The target is a DUF3263 domain-containing protein from Corynebacterium, or possibly one domain of it. Its site was a largely helical surface with some adjoining loop, and the binder was a nanobody.

Target sequence: MDDDQAEADAADGGIVFDDAALLAFEKAHPRPSGKKDDLIRERGLTPVSYYQRLNKLIDTAWAREKYPVMLAQLERLRKI

Starting nanobody: QVQLQESGGGLVQAGGSLRLSCAASGGVSSIDLMAWFRQAPGKAREFAAGIMSTFGVTDYEDSVKGRFTISRDNAKNTMYLQMNSLKPEDTAVYYCAAVNKDKIAEELIASNFDYWGKGTQVTVSS

Here is the predicted structure of the unmutated complex.
């Protein structure tokens, strides 16, 4: 099991939804869906606040280093 | 400085429809999240619907979900709220609001929004 799955599992388990857990959650649930939105709400975020945090993380060096392919794709989608 | 201007309010019978517009001008590059809030007489301003220009993400307050549709034309810096199946309970002043892109609105409440329009009245008669 890789670090991404462990981080995503921690987020799903009701642990505080920090930046690392949020990125791992995005890796595990890359496609928008009603199910994804429901999981986000279970952690005390709105879909909007989740994506606001994601948007800020895309600009950080550490996130780009850890998830280069995912963040490159997110950067392209942000422009649309 | 960011300026927000609402339009499209009015009087409509229950079951009818209205489309609100909010034109953003000034430092529009400093905003991403925009929202509609509404305030009925004697009540607090409450979130109704929100949209990000990035990712196209939307969210809705439960009582309007399925009846209201928020959208945005990024080329015109204009947000819309299509309100269908209107009820007397929807009677309120509707405000356009936005958050500085450097801030996270951890909750969709009025105190987390930085920029506000003057509001447009929507009245739904039975």
């Amino acid at each position: 099991m890789d670090d991404d799955q462990a981080e995503a599992d921690a987020a799903d388990g009701g642990i505080v939804f920090d930046d690392a857990a949020l990125l791992a959650f995005e890796k595990a649930h890359p496609r928008p869906s009603g199910k994804k939105d429901d999981l986000i709400r279970e952690r005390g975020l709105t879909p909007v606040s989740y994506y606001q945090r994601l948007n800020k993380l895309i600009d950080t060096a550490w996130a780009r280093e850890k998830y280069p392919v995912m963040l490159a794709q997110l950067e392209r989608l942000r422009k649309i | 400085q960011v300026q927000l201007q609402e339009s499209g309010g009015g009087l409509v019978q229950a079951g009818g429809s209205l489309r609100l517009s909010c034109a953003a001008s000034g430092g529009v590059s400093s905003i991403d999240l925009m929202a509609w809030f509404r305030q009925a007489p004697g009540k607090a301003r409450e979130f109704a619907a929100g949209i990000m220009s990035t990712f196209g993400v939307t969210d809705y307050e439960d009582s309007v979900k399925g009846r209201f549709t928020i959208s945005r034309d990024n080329a015109k810096n204009t947000m819309y709220l299509q309100m269908n199946s209107l009820k007397p309970e929807d009677t309120a002043v509707y405000y356009c609001a936005a958050v500085n892109k450097d801030k996270i609105a951890e909750e969709l409440i009025a105190s987390n929004f930085d920029y506000w329009g003057k509001g447009t009245q929507v009245t739904v008669s039975s």

Residues are numbered sequentially along each chain, not by an antibody scheme. All structures and binding outcomes here were computed, and none was measured.

In the starting model, the nanobody's CDR2 lay against target Val48, Tyr51 and their neighbors, while CDR3 met target Gln52, Arg53 and Lys56. Each variant was compared with the parent sequence, the best design up to that point.

E106P, in CDR3, was predicted to be neutral. The glutamate only grazed target Leu45 and Ser49, and proline sat just as lightly by Thr46 and Ser49, so there was apparently little to lose. The parent sequence stayed.

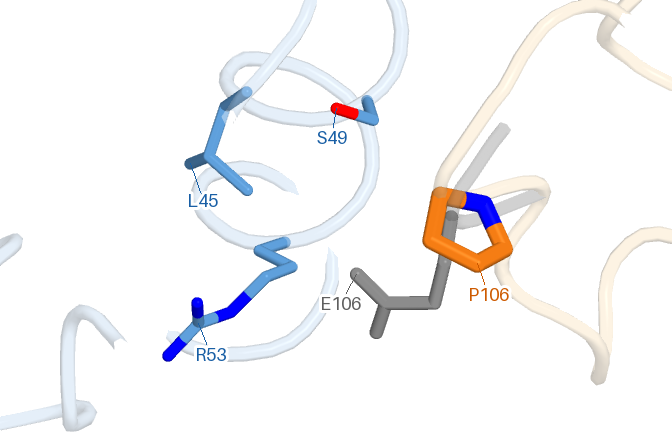
E106P beside target Leu45, Ser49 and Arg53, with the old side chain gray, the new one orange and target residues blue. The close-ups each come from a single predicted structure, whose polar contacts are dashed; some don't hold up in repeat predictions, and the text doesn't count them.

E106I/L108M was predicted to bind more weakly and was dropped. Binder Leu108 had rested on target Val48, but the variant could not be placed reliably, leaving the cause unresolved.

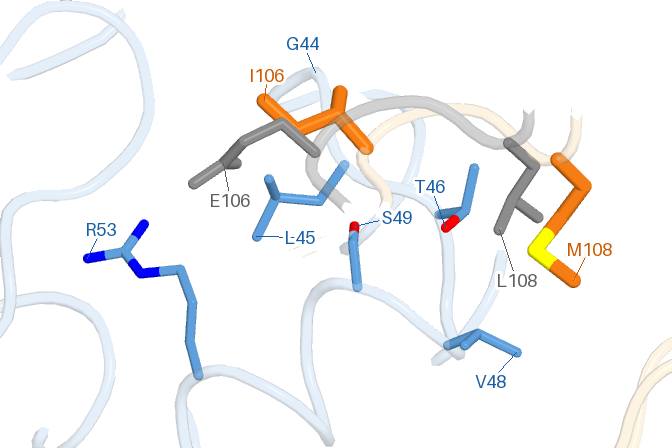
E106I/L108M near target Thr46, Val48 and Ser49.

With T54S/V57W, in CDR2, computed binding went up. Serine kept threonine's contact with target Arg78 and added a hydrogen bond to Asn55. Tryptophan covered target Val48 and Tyr51, as valine had, and also reached Pro47, a good partner for a flat ring. Binder Phe55 traded target Arg78 for Leu54 and Leu74, and the binder's Glu106 gained a backbone hydrogen bond to target Thr46. These gains seemingly outweighed losses that included the salt bridge from binder Asp59 to target Arg41. Both changes entered the parent sequence.

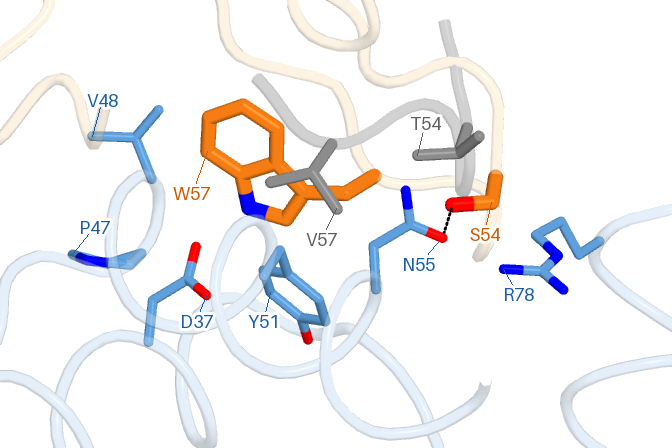
T54S/V57W with target Pro47, Val48, Tyr51, Asn55 and Arg78.

L108N made predicted affinity fall sharply and was discarded. No trustworthy pose emerged, but a polar amide is probably a poor substitute for leucine against the methyl groups of target Val48.

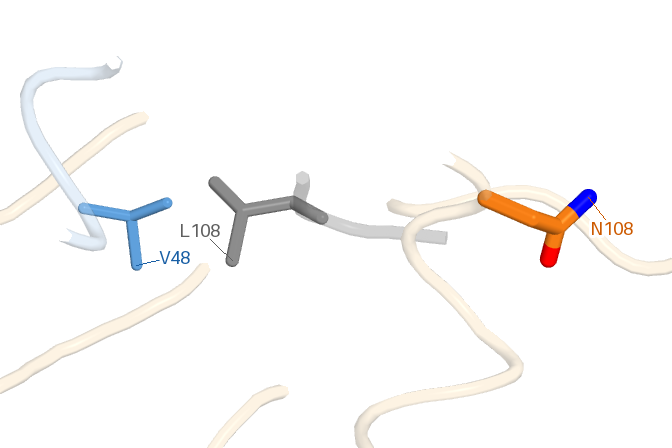
L108N, overlaid on the earlier design's pose, by target Val48.

D32I/F55Y left computed binding about level. In CDR1, isoleucine replaced the aspartate's hydrogen bond to target Asn55 with packing against Gln52 and Asn55. Tyrosine supplied a hydrogen bond to that same asparagine but lost target Leu54. The exchanges may have canceled out, and neither was kept.

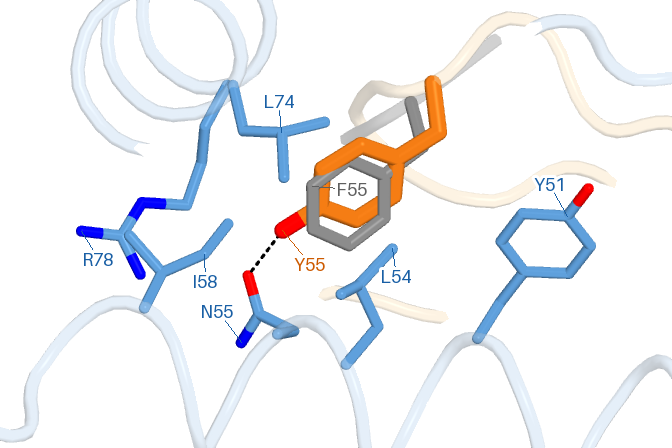
F55Y among target Tyr51, Leu54, Asn55, Ile58 and Leu74.

L33I/S54D was predicted to be strongly deleterious and was set aside. Binder Leu33 had touched target Val48, and binder Ser54 had hydrogen-bonded to target Asn55. Aspartate might seem a natural partner for the nearby target Arg78, but without a dependable pose, neither its charge nor isoleucine's different branching could be singled out.

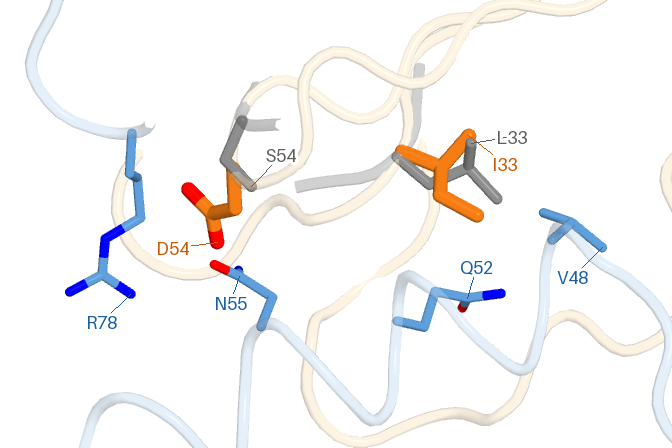
L33I/S54D, overlaid on the earlier pose, with target Val48, Asn55 and Arg78.

F55Y/I104V/E107L was expected to hurt and was not retained. Tyrosine again hydrogen-bonded to target Asn55, this time losing Ile58. Valine kept isoleucine's target neighbors, Ser49, Gln52, Arg53 and Lys56, with one carbon fewer, while binder position 107 remained peripheral. Thinner packing was a plausible cause, though the three changes could not be separated.

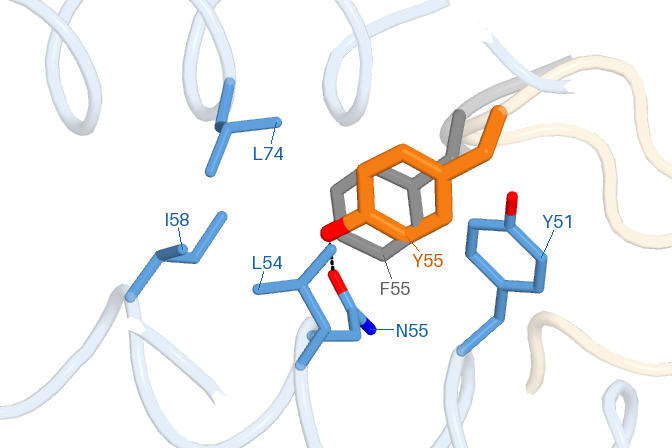
F55Y with target Tyr51, Leu54, Asn55 and Ile58.

For I104D, computed binding went down, so isoleucine stayed. Aspartate formed a salt bridge with target Lys56 but gave up the packing across Ser49, Gln52, Arg53 and Lys56. Those polar residues also offer carbon-rich stems, and covering them was apparently worth more than one ion pair.

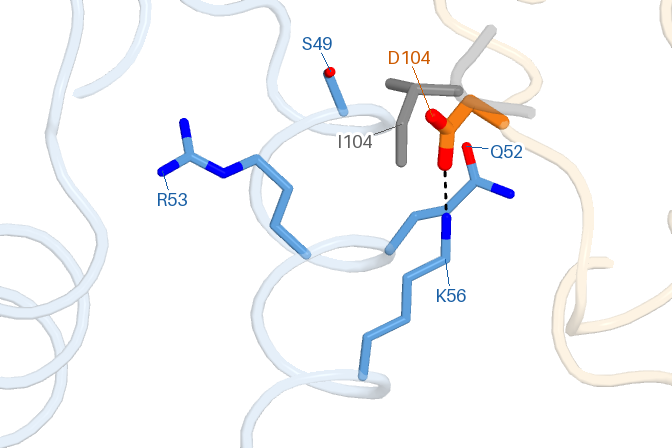
I104D facing target Ser49, Gln52, Arg53 and Lys56.

A105K/L108G was predicted to bind far more weakly and was rejected. Binder Ala105 had made a backbone hydrogen bond to target Gln52, and the variant had no credible pose. Glycine removed the side chain that had covered target Val48, so the loss need not have come from lysine.

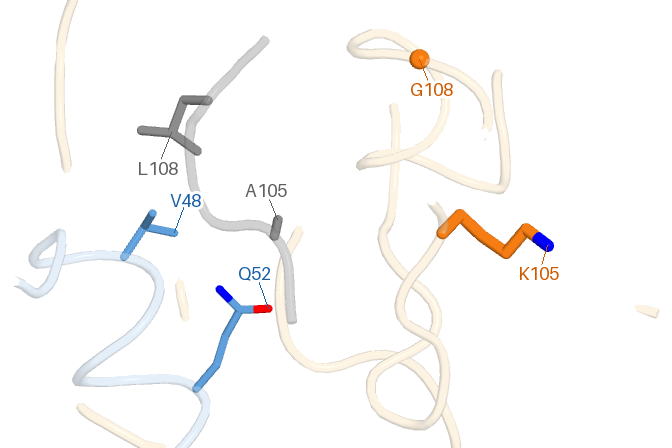
A105K/L108G, overlaid on the earlier pose, near target Val48 and Gln52.

A105G alone sent predicted affinity steeply down and was also dropped. Glycine can make the same backbone bond to target Gln52, yet the complex could not be modeled with confidence. Its extra flexibility may have unsettled CDR3.

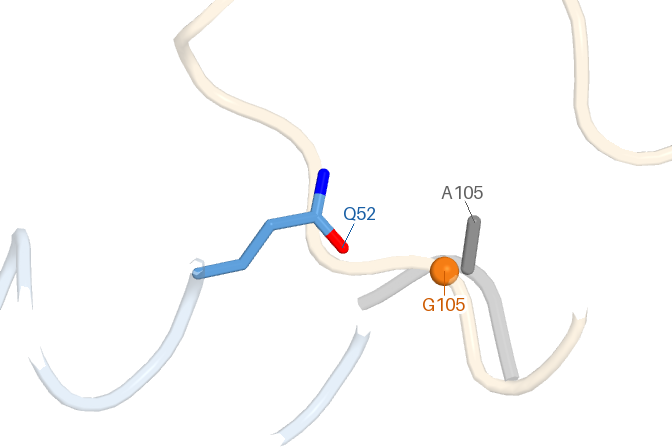
A105G beside target Gln52.

W57V/I104V was predicted to be deleterious, leaving the parent sequence as it was. The valine at binder position 57 no longer reached target Pro47, and the one at 104 lost target Lys56. CDR2 found some new packing, but the hydrogen bond from binder Asp32 to target Asn55 disappeared. Shrinking two side chains probably cost too much contact.

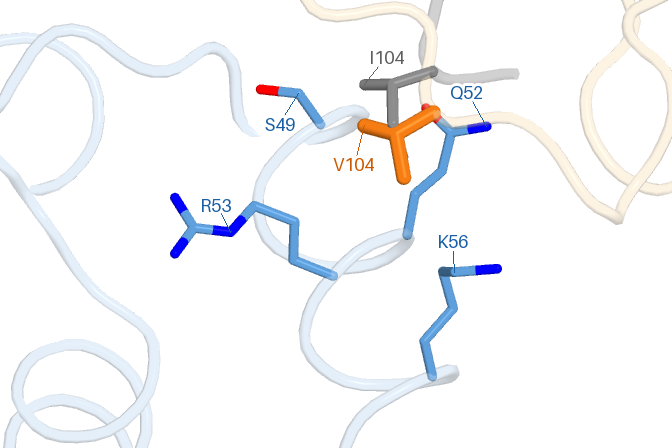
I104V against target Ser49, Gln52, Arg53 and Lys56.

Computed binding fell with E106S, which was not kept. The backbone hydrogen bond to target Thr46 survived, and elsewhere CDR3 swapped a backbone bond to target Lys56 for one to Gln52. The contacts offered no clear explanation.

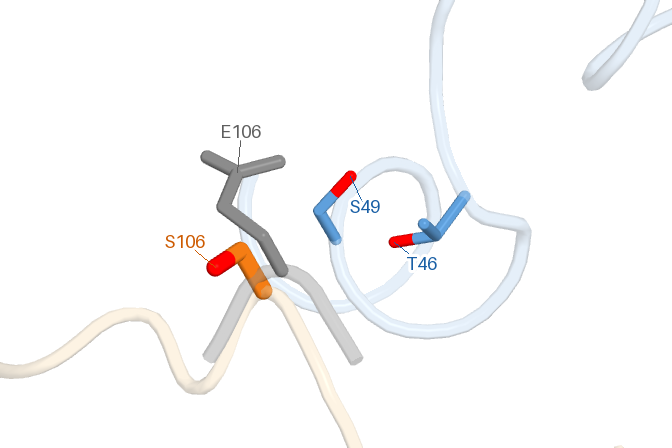
E106S near target Thr46 and Ser49.

S54N was predicted to be beneficial and joined the parent sequence. Asparagine, like serine, hydrogen-bonded to target Asn55 and lay against Arg78. Its longer amide may have fitted better, but the contacts did not show why.

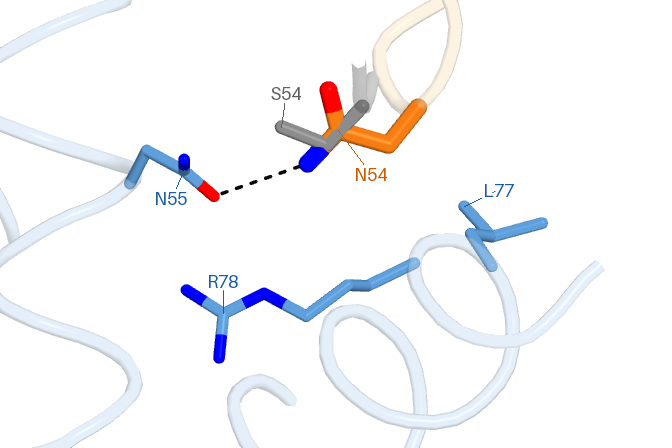
S54N with target Asn55, Leu77 and Arg78.

N54S/F55M/A105M was predicted to bind more tightly, and all three changes were carried forward. The restored serine touched target Arg78, now without the bond to Asn55. Binder Met55 kept phenylalanine's contacts with target Tyr51, Leu54, Asn55 and Ile58, and exchanged Leu74 for Arg78. Binder Met105 preserved the backbone bond to target Gln52 while adding packing on Val48, and binder Asp102 and Lys103 regained backbone bonds to target Lys56 and Gln52. Methionine's flexible, nonpolar chain plausibly suited both spots, although no single change could be credited.

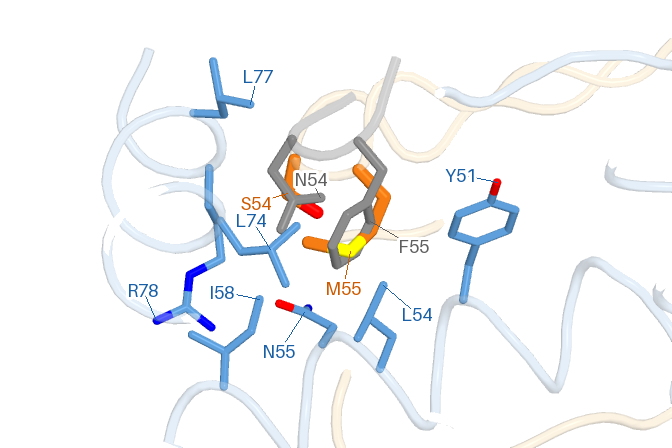
N54S/F55M with target Tyr51, Leu54, Asn55, Ile58 and Arg78.

G56F/D102N was expected to hurt badly and was discarded. The new ring reached target Leu77, but neighboring binder Met55 lost target Tyr51 and Arg78, suggesting that the bulk had displaced CDR2. In CDR3, asparagine only brushed target Lys56, where aspartate had made a backbone hydrogen bond. New contacts elsewhere evidently did not compensate.

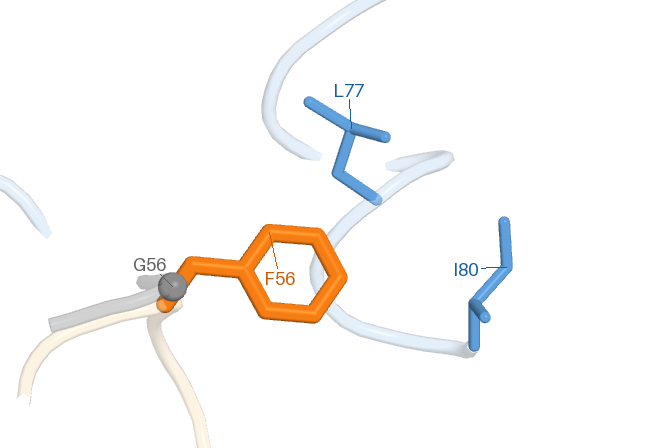
G56F beside target Leu77 and Ile80.

Predicted affinity fell a long way with I104D/E106P, which was not adopted. Aspartate again traded broad packing for a salt bridge to target Lys56, while proline retained the backbone bond to Thr46. Since E106P had been neutral in an earlier background, losing isoleucine was the likelier cause, though proline may have added to it.

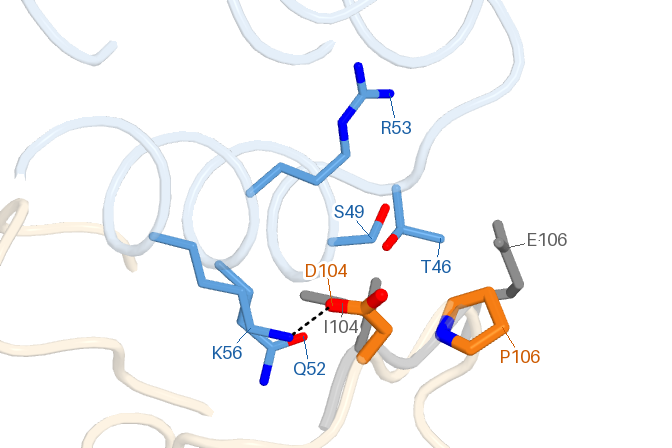
I104D/E106P along target Thr46, Gln52, Arg53 and Lys56.

D102S/E106P/L108M was predicted to be highly deleterious and was rejected. These binder positions had held target Lys56, Thr46 and Val48, respectively, and no convincing pose remained. Both variants containing L108M lost their pose, which cast suspicion on that change without isolating it.

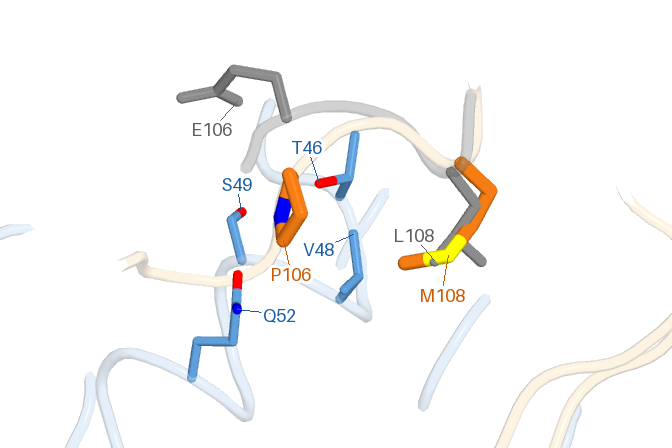
D102S/E106P/L108M at positions 106 and 108, overlaid on the earlier pose, near target Thr46, Val48 and Ser49.

The best design overall came from N54S/F55M/A105M and differed from the start by T54S/F55M/V57W/A105M. It was predicted to bind far more tightly than the starting nanobody, with moderate confidence in the modeled interface, where binder Trp57 also hydrogen-bonded to target Asp37.

Final nanobody: QVQLQESGGGLVQAGGSLRLSCAASGGVSSIDLMAWFRQAPGKAREFAAGIMSSMGWTDYEDSVKGRFTISRDNAKNTMYLQMNSLKPEDTAVYYCAAVNKDKIMEELIASNFDYWGKGTQVTVSS

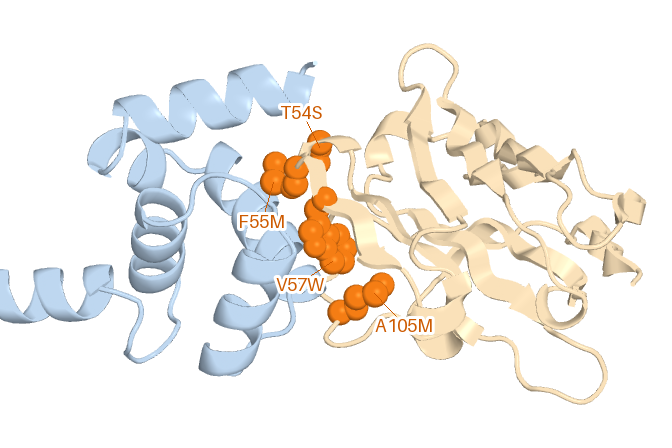
The whole final complex, with the target pale blue, the binder pale orange and side chains that differ from the start as orange spheres.

For this target, the predictions favored generous nonpolar cover of Pro47, Val48 and Tyr51, supplied by binder Leu33, Met52, Trp57, Met105 and Leu108. They favored a hydrophobic side chain such as methionine at binder position 55, reaching target Leu54 and Ile58, and isoleucine at 104, lying across target Gln52, Arg53 and Lys56. A small, neutral polar residue suited binder position 54, beside target Asn55 and Arg78, and CDR3 backbone bonds to target Thr46, Gln52 and Lys56 completed the interface.

In the binder, the predictions argued against replacing Leu108, trading the packing of Ile104 for a charge, or putting glycine at 105 or serine at 106. Less certainly, because these came with other changes, they disfavored aspartate at 54, bulk at 56, valine at 104 and the loss of Asp102.